Side chains at the interface of a minibinder and a DUF5680 protein

A methionine on one of the target's helices sat at the heart of this site, with a proline and a glutamate close by. The target was a DUF5680 domain-containing protein from the Patescibacteria group, and its partner was a helical minibinder of 87 residues.

Target sequence: MELDALRQFILGASRATYASGDASIKERQPDNSTTIRFEQGEFRYHDNYFGGEPYGGREVVFHNDKPVWMMVYYGLVDAGVPKQDVYPFLMESLSQATLDMPYRGPADYRRGDYRYENLLEGDLDSFSGIEKIFRDKECIYEARYMGGLIDQ

Starting binder sequence: SEEEREELRQTINVLESAEHMIENAGFNAGFYYNFFEEYLPDVENPAIDALKERLKEIRGQGELTEEQKAELIEMIQAIMEDIRARL

Predicted complex (target, then binder):
Amino acid sequence: MELDALRQFILGASRATYASGDASIKERQPDNSTTIRFEQGEFRYHDNYFGGEPYGGREVVFHNDKPVWMMVYYGLVDAGVPKQDVYPFLMESLSQATLDMPYRGPADYRRGDYRYENLLEGDLDSFSGIEKIFRDKECIYEARYMGGLIDQ
Amino acid sequence: SEEEREELRQTINVLESAEHMIENAGFNAGFYYNFFEEYLPDVENPAIDALKERLKEIRGQGELTEEQKAELIEMIQAIMEDIRARL
């Protein structure tokens, strides 16, 4: 398995599943979770998560049907802030992801009074990070994530 | 009412995010249709209804053409201008 190919696939899966507003790829499960699937070539992606606000779940990438990479995550909107003030901008921010940071959004992104920040430690093989959204310097959203390679 | 004004402000926020994504991302019409269904407040607005119907008409055609992007952005900007005039 080539790590560059894995990185490209993760970015591609993130972009395809940010179209997660596309109901045709979402499957509600008996435990009230939602799954999203994507595949291309030798790689297959599976995301399973609970909730909308707050939310949490995990993504796994398979190479030739063996799990090779994963990420777990949990996110929430600050108390008293309407989710409509946050999640549209979050989706906008995540759409700006690049190959350097293929999980979540870019290190920094701004529009008007809103700022998205993603503080990553590590890289593809073992990482953790915190993403935040600020409105006029006030933190209104936070998510934490971590992951890395599996059995490599 | 203050509740109604807040719904209008939230509507503008959702429309602004969509505008920026249409300009800068390669998402299709299905994405924007579902995005508006999920995040737009329930306000009575014929122009918003027309925007949603237009997205429904072109979904399933793959990536948005440059003409479609310009059309959608123009519709969004007109809606935001009208709402801002009422705030």

Every structure and every verdict on binding here was computed, and none was measured.

At the start, the binder's M21 on helix 1 and F31, F35 and Y39 on helix 2 gathered around that methionine, M91. Helix 1 also met the target's E92 and R111 through E16, S17 and H20. Each step was made on the best design so far, the working design, and judged against it. All swaps were in the binder.

The first step, N24F+E38M, gave a poorer predicted binder. Position 24 on helix 1 only grazed the target's Q96, whether asparagine or phenylalanine. On helix 2, E38 had brushed the target's K83, while methionine found no lasting partner. The binder's V14 settled against target P88, but both swaps probably left greasy surface with little to bury it.

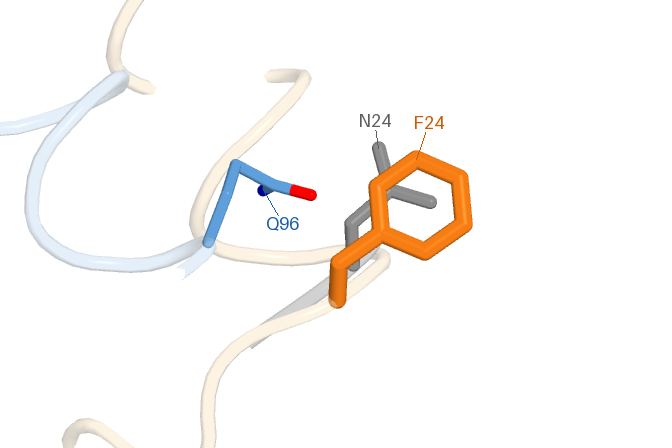
N24F beside the target's Q96, with the old side chain in gray, the new one in orange and the target residue in blue. Only one of the repeated predictions is pictured each time, with dashes for its possible hydrogen bonds; the description keeps to bonds found in a majority of the models.

With E16H+N34Y, the design was expected to be a weaker binder. Histidine still hydrogen-bonded to the target's R111 and lay against it, but E16's salt bridge was gone. On helix 2, tyrosine spread over target G21, D22 and A23, giving up N34's hydrogen bond to the G21 backbone. Either lost interaction may have outweighed the added packing.

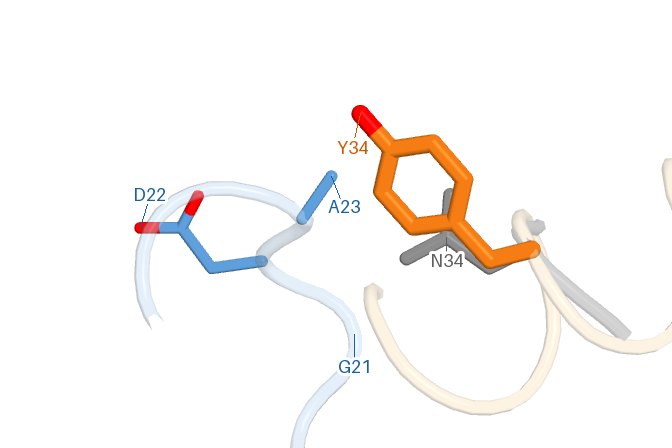
N34Y with the target's G21, D22 and A23.

E6M+M21Y made a far poorer predicted binder. E6 on helix 1 had been near the like charge of target D85, and M21 had rested against target M91 and E92. The variant could not be placed reliably, leaving no new contacts to read. A ring may have been too bulky at 21, though the swaps were not separated.

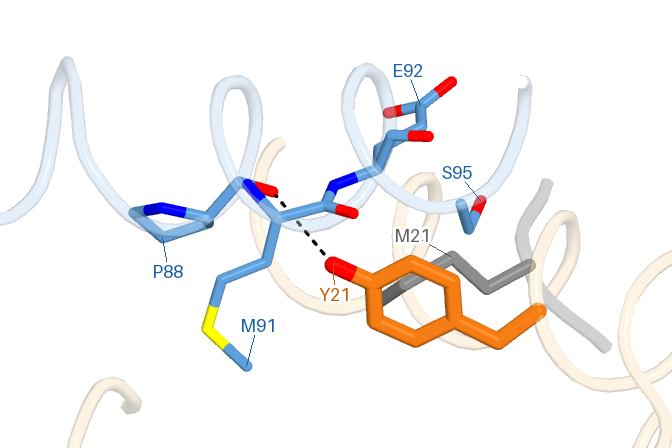
M21Y among the target's P88, M91, E92 and S95.

The pair M21F+Y39H was expected to yield a much weaker binder. Both original residues had touched the target's M91, with Y39 also covering Y87 and P88, and no trustworthy complex emerged without them. Disturbing this hydrophobic patch from both helices at once was a plausible cause.

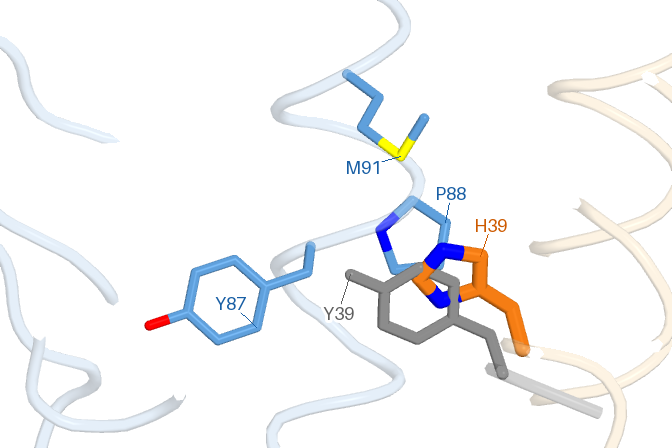
Y39H alongside target residues Y87, P88 and M91.

Next came V14Q+E16W, a poorer predicted binder. On helix 1, glutamine made fuller contact with the target's P88 than valine had, and tryptophan lay across target R111 and G112 in place of the salt bridge. This second loss of E16 suggested that its charge mattered, although each time another swap had come with it.

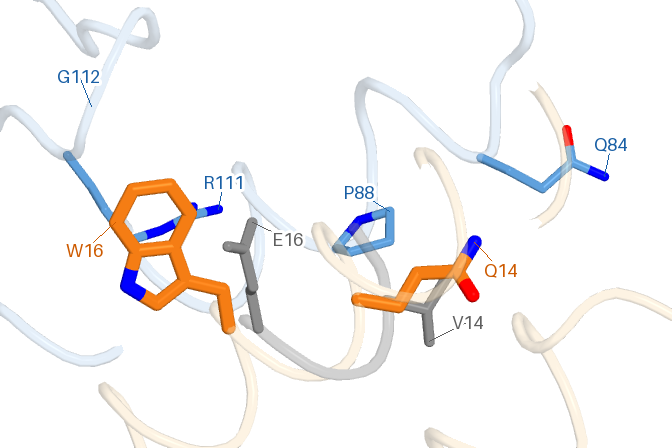
V14Q+E16W with the target's Q84, P88, R111 and G112.

M21N alone produced a design expected to be a weaker binder. Asparagine hydrogen-bonded to the backbone of target M91 but gave up methionine's packing against M91 and E92, and the binder's F31 lost touch with M91 too. A short polar side chain apparently could not hold this hydrophobic cluster together as well.

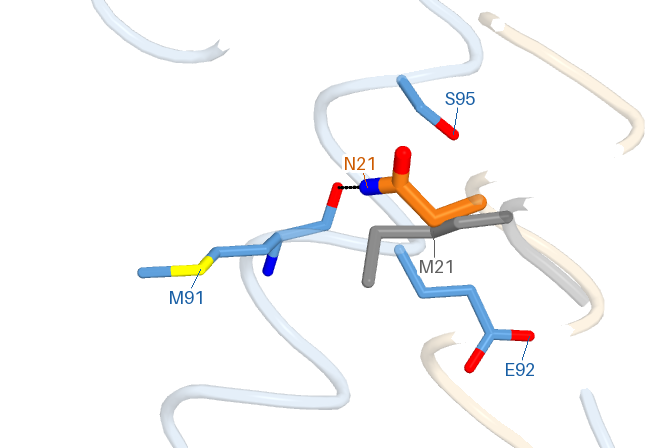
M21N next to the target's M91, E92 and S95.

Q77E left predicted binding about the same and was not kept. The position lay on helix 4, where neither glutamine nor glutamate made lasting contact with the target, so the added charge presumably had little to act on.

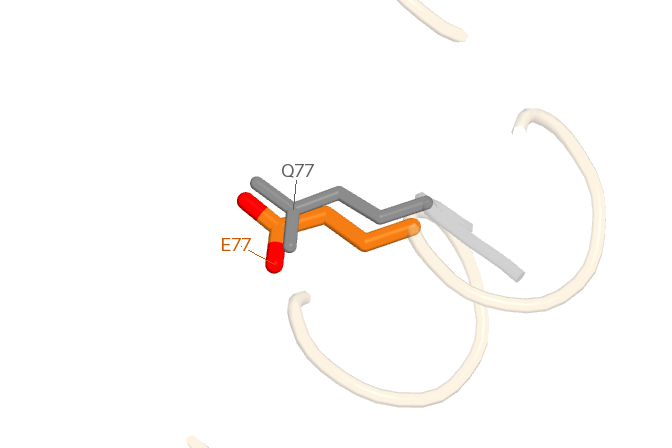
Q77E, with no target residue near enough to be drawn.

S17N+Y39F came out as a poorer predicted binder. S17 had nestled against the target's P88 and E92 while hydrogen-bonding to E92 and R111; asparagine kept only the P88 contact. Nearby, the binder's E16 lost its salt bridge and H20 came away from E92. Phenylalanine at 39 held on to target M91 but not Y87 or P88. Both the polar network and the hydrophobic patch had thinned, so this step alone could not apportion the blame.

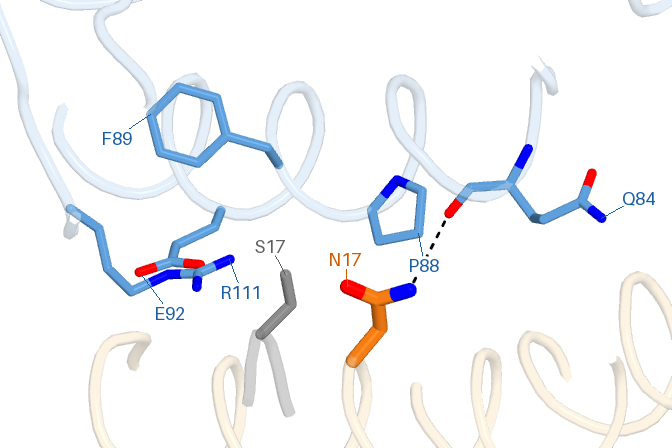
S17N amid target residues Q84, P88, F89, E92 and R111.

The N13V variant was neither a better nor a poorer predicted binder. N13 on helix 1 had hydrogen-bonded to the backbone of target Q84, whereas valine only skimmed Q84, D85 and Y114. Meanwhile the binder's Q10 met Q84, and its R9 formed a salt bridge with D85 while nearing the like charge of target R135. Gains and losses seemed to cancel, and N13 stayed.

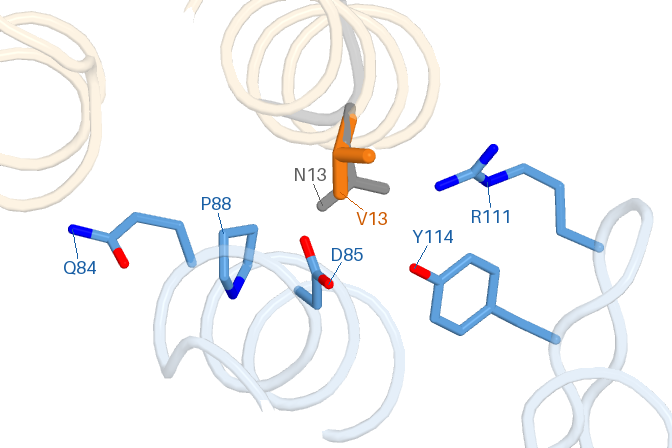
N13V with the target's Q84, D85, P88, R111 and Y114.

M21Q was expected to make a weaker binder. Glutamine lay against the target's M91 and E92 just as methionine had, so the contacts did not explain the result. The cost of partly burying a polar amide was a reasonable guess, and agreed with the asparagine result.

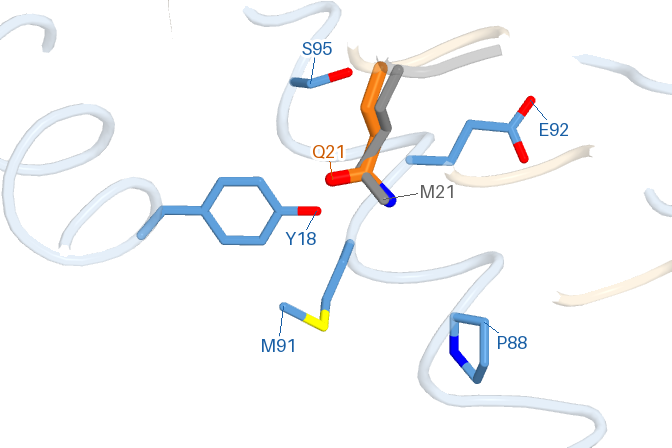
M21Q among target residues Y18, P88, M91, E92 and S95.

Combining M21F+F31K gave a far poorer predicted binder. F31 had linked the target's Y18 and A19 with M91, which M21 also touched, and the variant found no dependable binding position. Lysine would have brought a charge into that nonpolar patch. Every design with a ring at 21 had now fared very badly, but always with a second swap present.

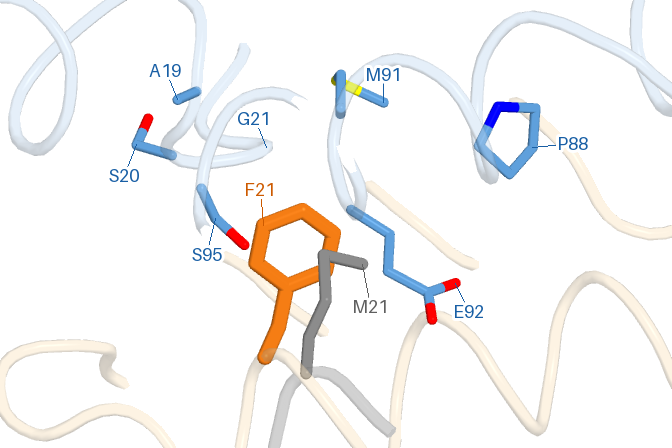
M21F with target residues including A19, P88, M91, E92 and S95.

N28P gave a better predicted binder and became the working design. In the loop before helix 2, asparagine had made no lasting contact, while proline rested against the target's A19. It added a little nonpolar packing beside the binder's F27 and F31, and its ring may also have stiffened the loop in a suitable shape.

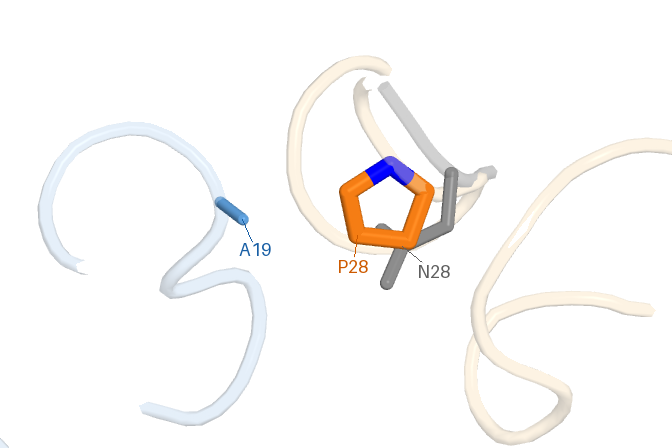
N28P beside the target's A19.

With Q10R added, the design was expected to be a stronger binder, and the swap was carried forward. Glutamine on helix 1 had only brushed the target's P82 and D85. Arginine lay along P82 and Q84 and formed a salt bridge with D85, and the binder's E6 no longer sat close to that acid. The binder's N13 exchanged its bond to the Q84 backbone for one to target R111, and N34 lost its bond to target G21. Better charge matching around D85 probably outweighed the losses.

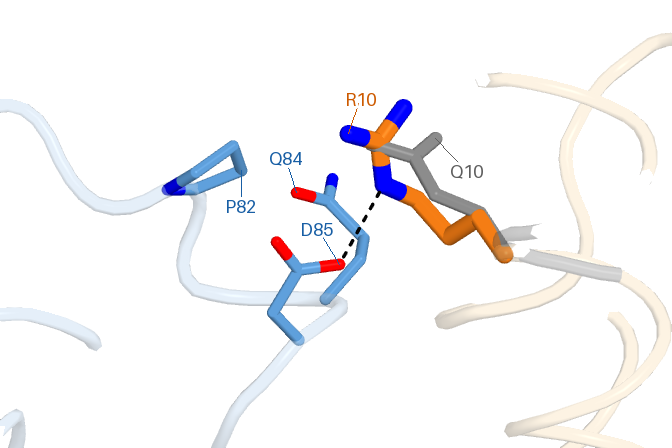
Q10R with the target's P82, Q84 and D85.

Y39F on its own left an equally good predicted binder, or nearly so, and tyrosine was retained. Both rings covered the target's Q84, Y87, P88 and M91, suggesting that the hydroxyl contributed little. Elsewhere, the binder's H20 left target R111 and hydrogen-bonded to Q96 and Y109, while F27 came away from target R15. This pointed to S17N as the likelier liability in the earlier pair, although the working design had since changed.

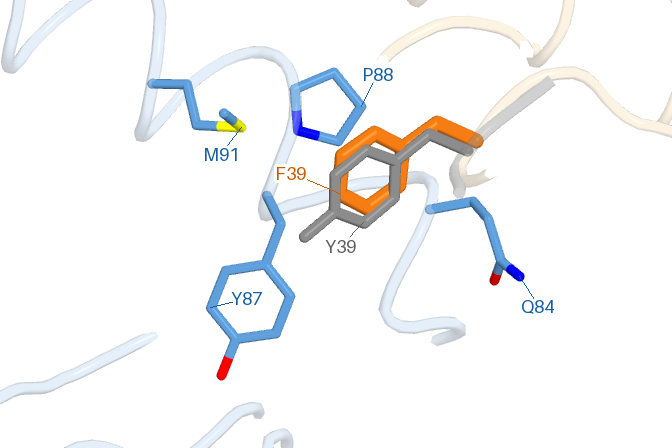
Y39F alongside the target's Q84, Y87, P88 and M91.

H20N+A25Q produced a better predicted binder, and both swaps entered the working design. H20 had leaned on the target's E92 and R111; asparagine stayed against E92 and added a hydrogen bond to it. In the loop after helix 1, A25 had scarcely reached target S95, whereas glutamine hydrogen-bonded to the S95 backbone and to target R15. The bond from the binder's N34 to G21 also returned. Amides can both donate and accept hydrogen bonds, which may have suited this polar rim, but neither swap was tested alone.

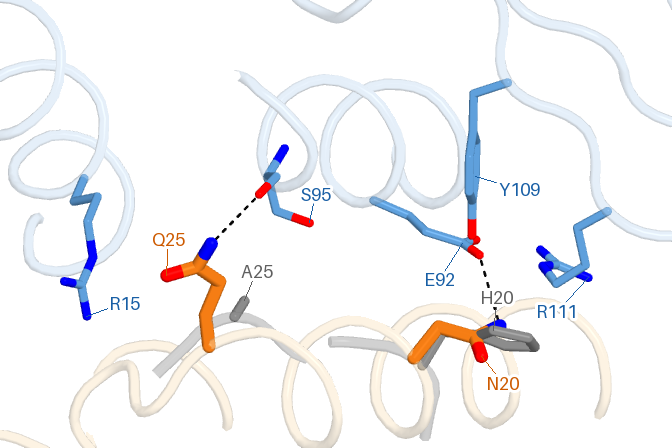
H20N+A25Q with target residues R15, E92, S95, Y109 and R111.

After R10T, the design was expected to be a weaker binder. Threonine still touched the target's Q84 and hydrogen-bonded to D85, and the binder's Q25 gained packing against target S95, but the salt bridge was lost. Arginine had now outdone two neutral polar residues here, which argued for its charge and perhaps its reach.

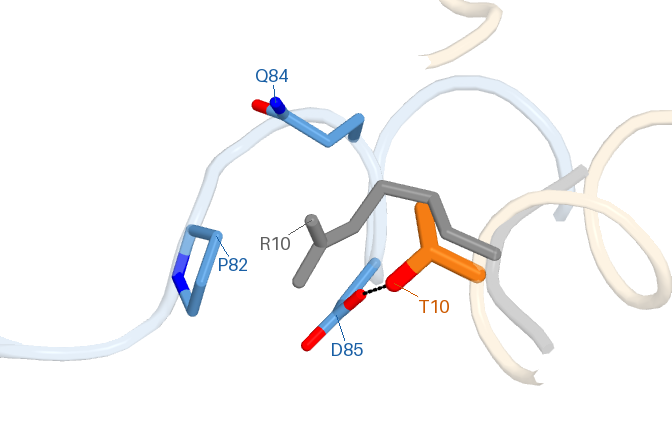
R10T near the target's P82, Q84 and D85.

S17K+N24H resulted in a far poorer predicted binder. S17 had fitted closely against the target, hydrogen-bonding to E92, R111 and the P88 backbone, while N24 only grazed target Q96. The variant had no reliable placement. Lysine might have looked like a natural partner for E92, but it probably lacked room and would have been near the positive R111. That reading agreed with S17N, though a contribution from N24H could not be excluded.

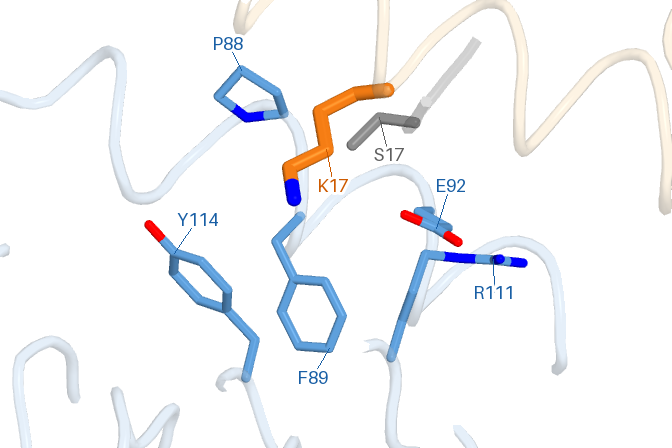
S17K amid the target's P88, F89, E92, R111 and Y114.

The best design overall carried Q10R+H20N+A25Q+N28P. It was expected to be a far stronger binder than the starting design, and its interface was modelled with confidence.

Final binder sequence: SEEEREELRRTINVLESAENMIENQGFPAGFYYNFFEEYLPDVENPAIDALKERLKEIRGQGELTEEQKAELIEMIQAIMEDIRARL

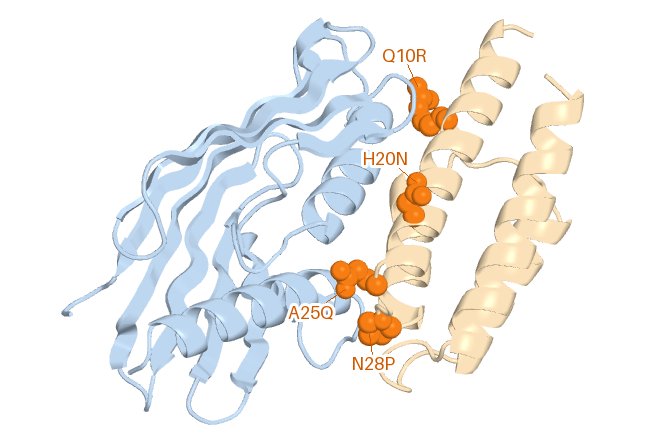
The whole final complex, with the target in pale blue, the binder in pale orange and the side chains changed from the start as orange spheres.

Taken together, the predictions favored a hydrophobic center with well-matched polar edges. The binder's M21, F31, F35 and Y39 enclosed the target's M91, with V14, F35 and Y39 covering P88. Position 21 did best as a flexible, nonpolar methionine, while 39 accepted tyrosine or phenylalanine. In the binder's loop, F27 and a proline at 28 extended the packing to target Y18 and A19.

Around that center, the predictions favored arginine at 10 opposite target D85, glutamate at 16 opposite target R111, and a small serine at 17 between target P88, E92 and R111. Amides at 20 and 25, tested as a pair, supplied hydrogen bonds to the target's E92, R15 and S95. The clearest things to avoid were polar amides at 21 and a neutral replacement for R10. On the less direct evidence of paired swaps, the predictions also disfavored rings at 21, larger residues at 17, lysine at 31, histidine at 39, giving up the charge at 16, and hydrophobic side chains at the scarcely engaged positions 24 and 38.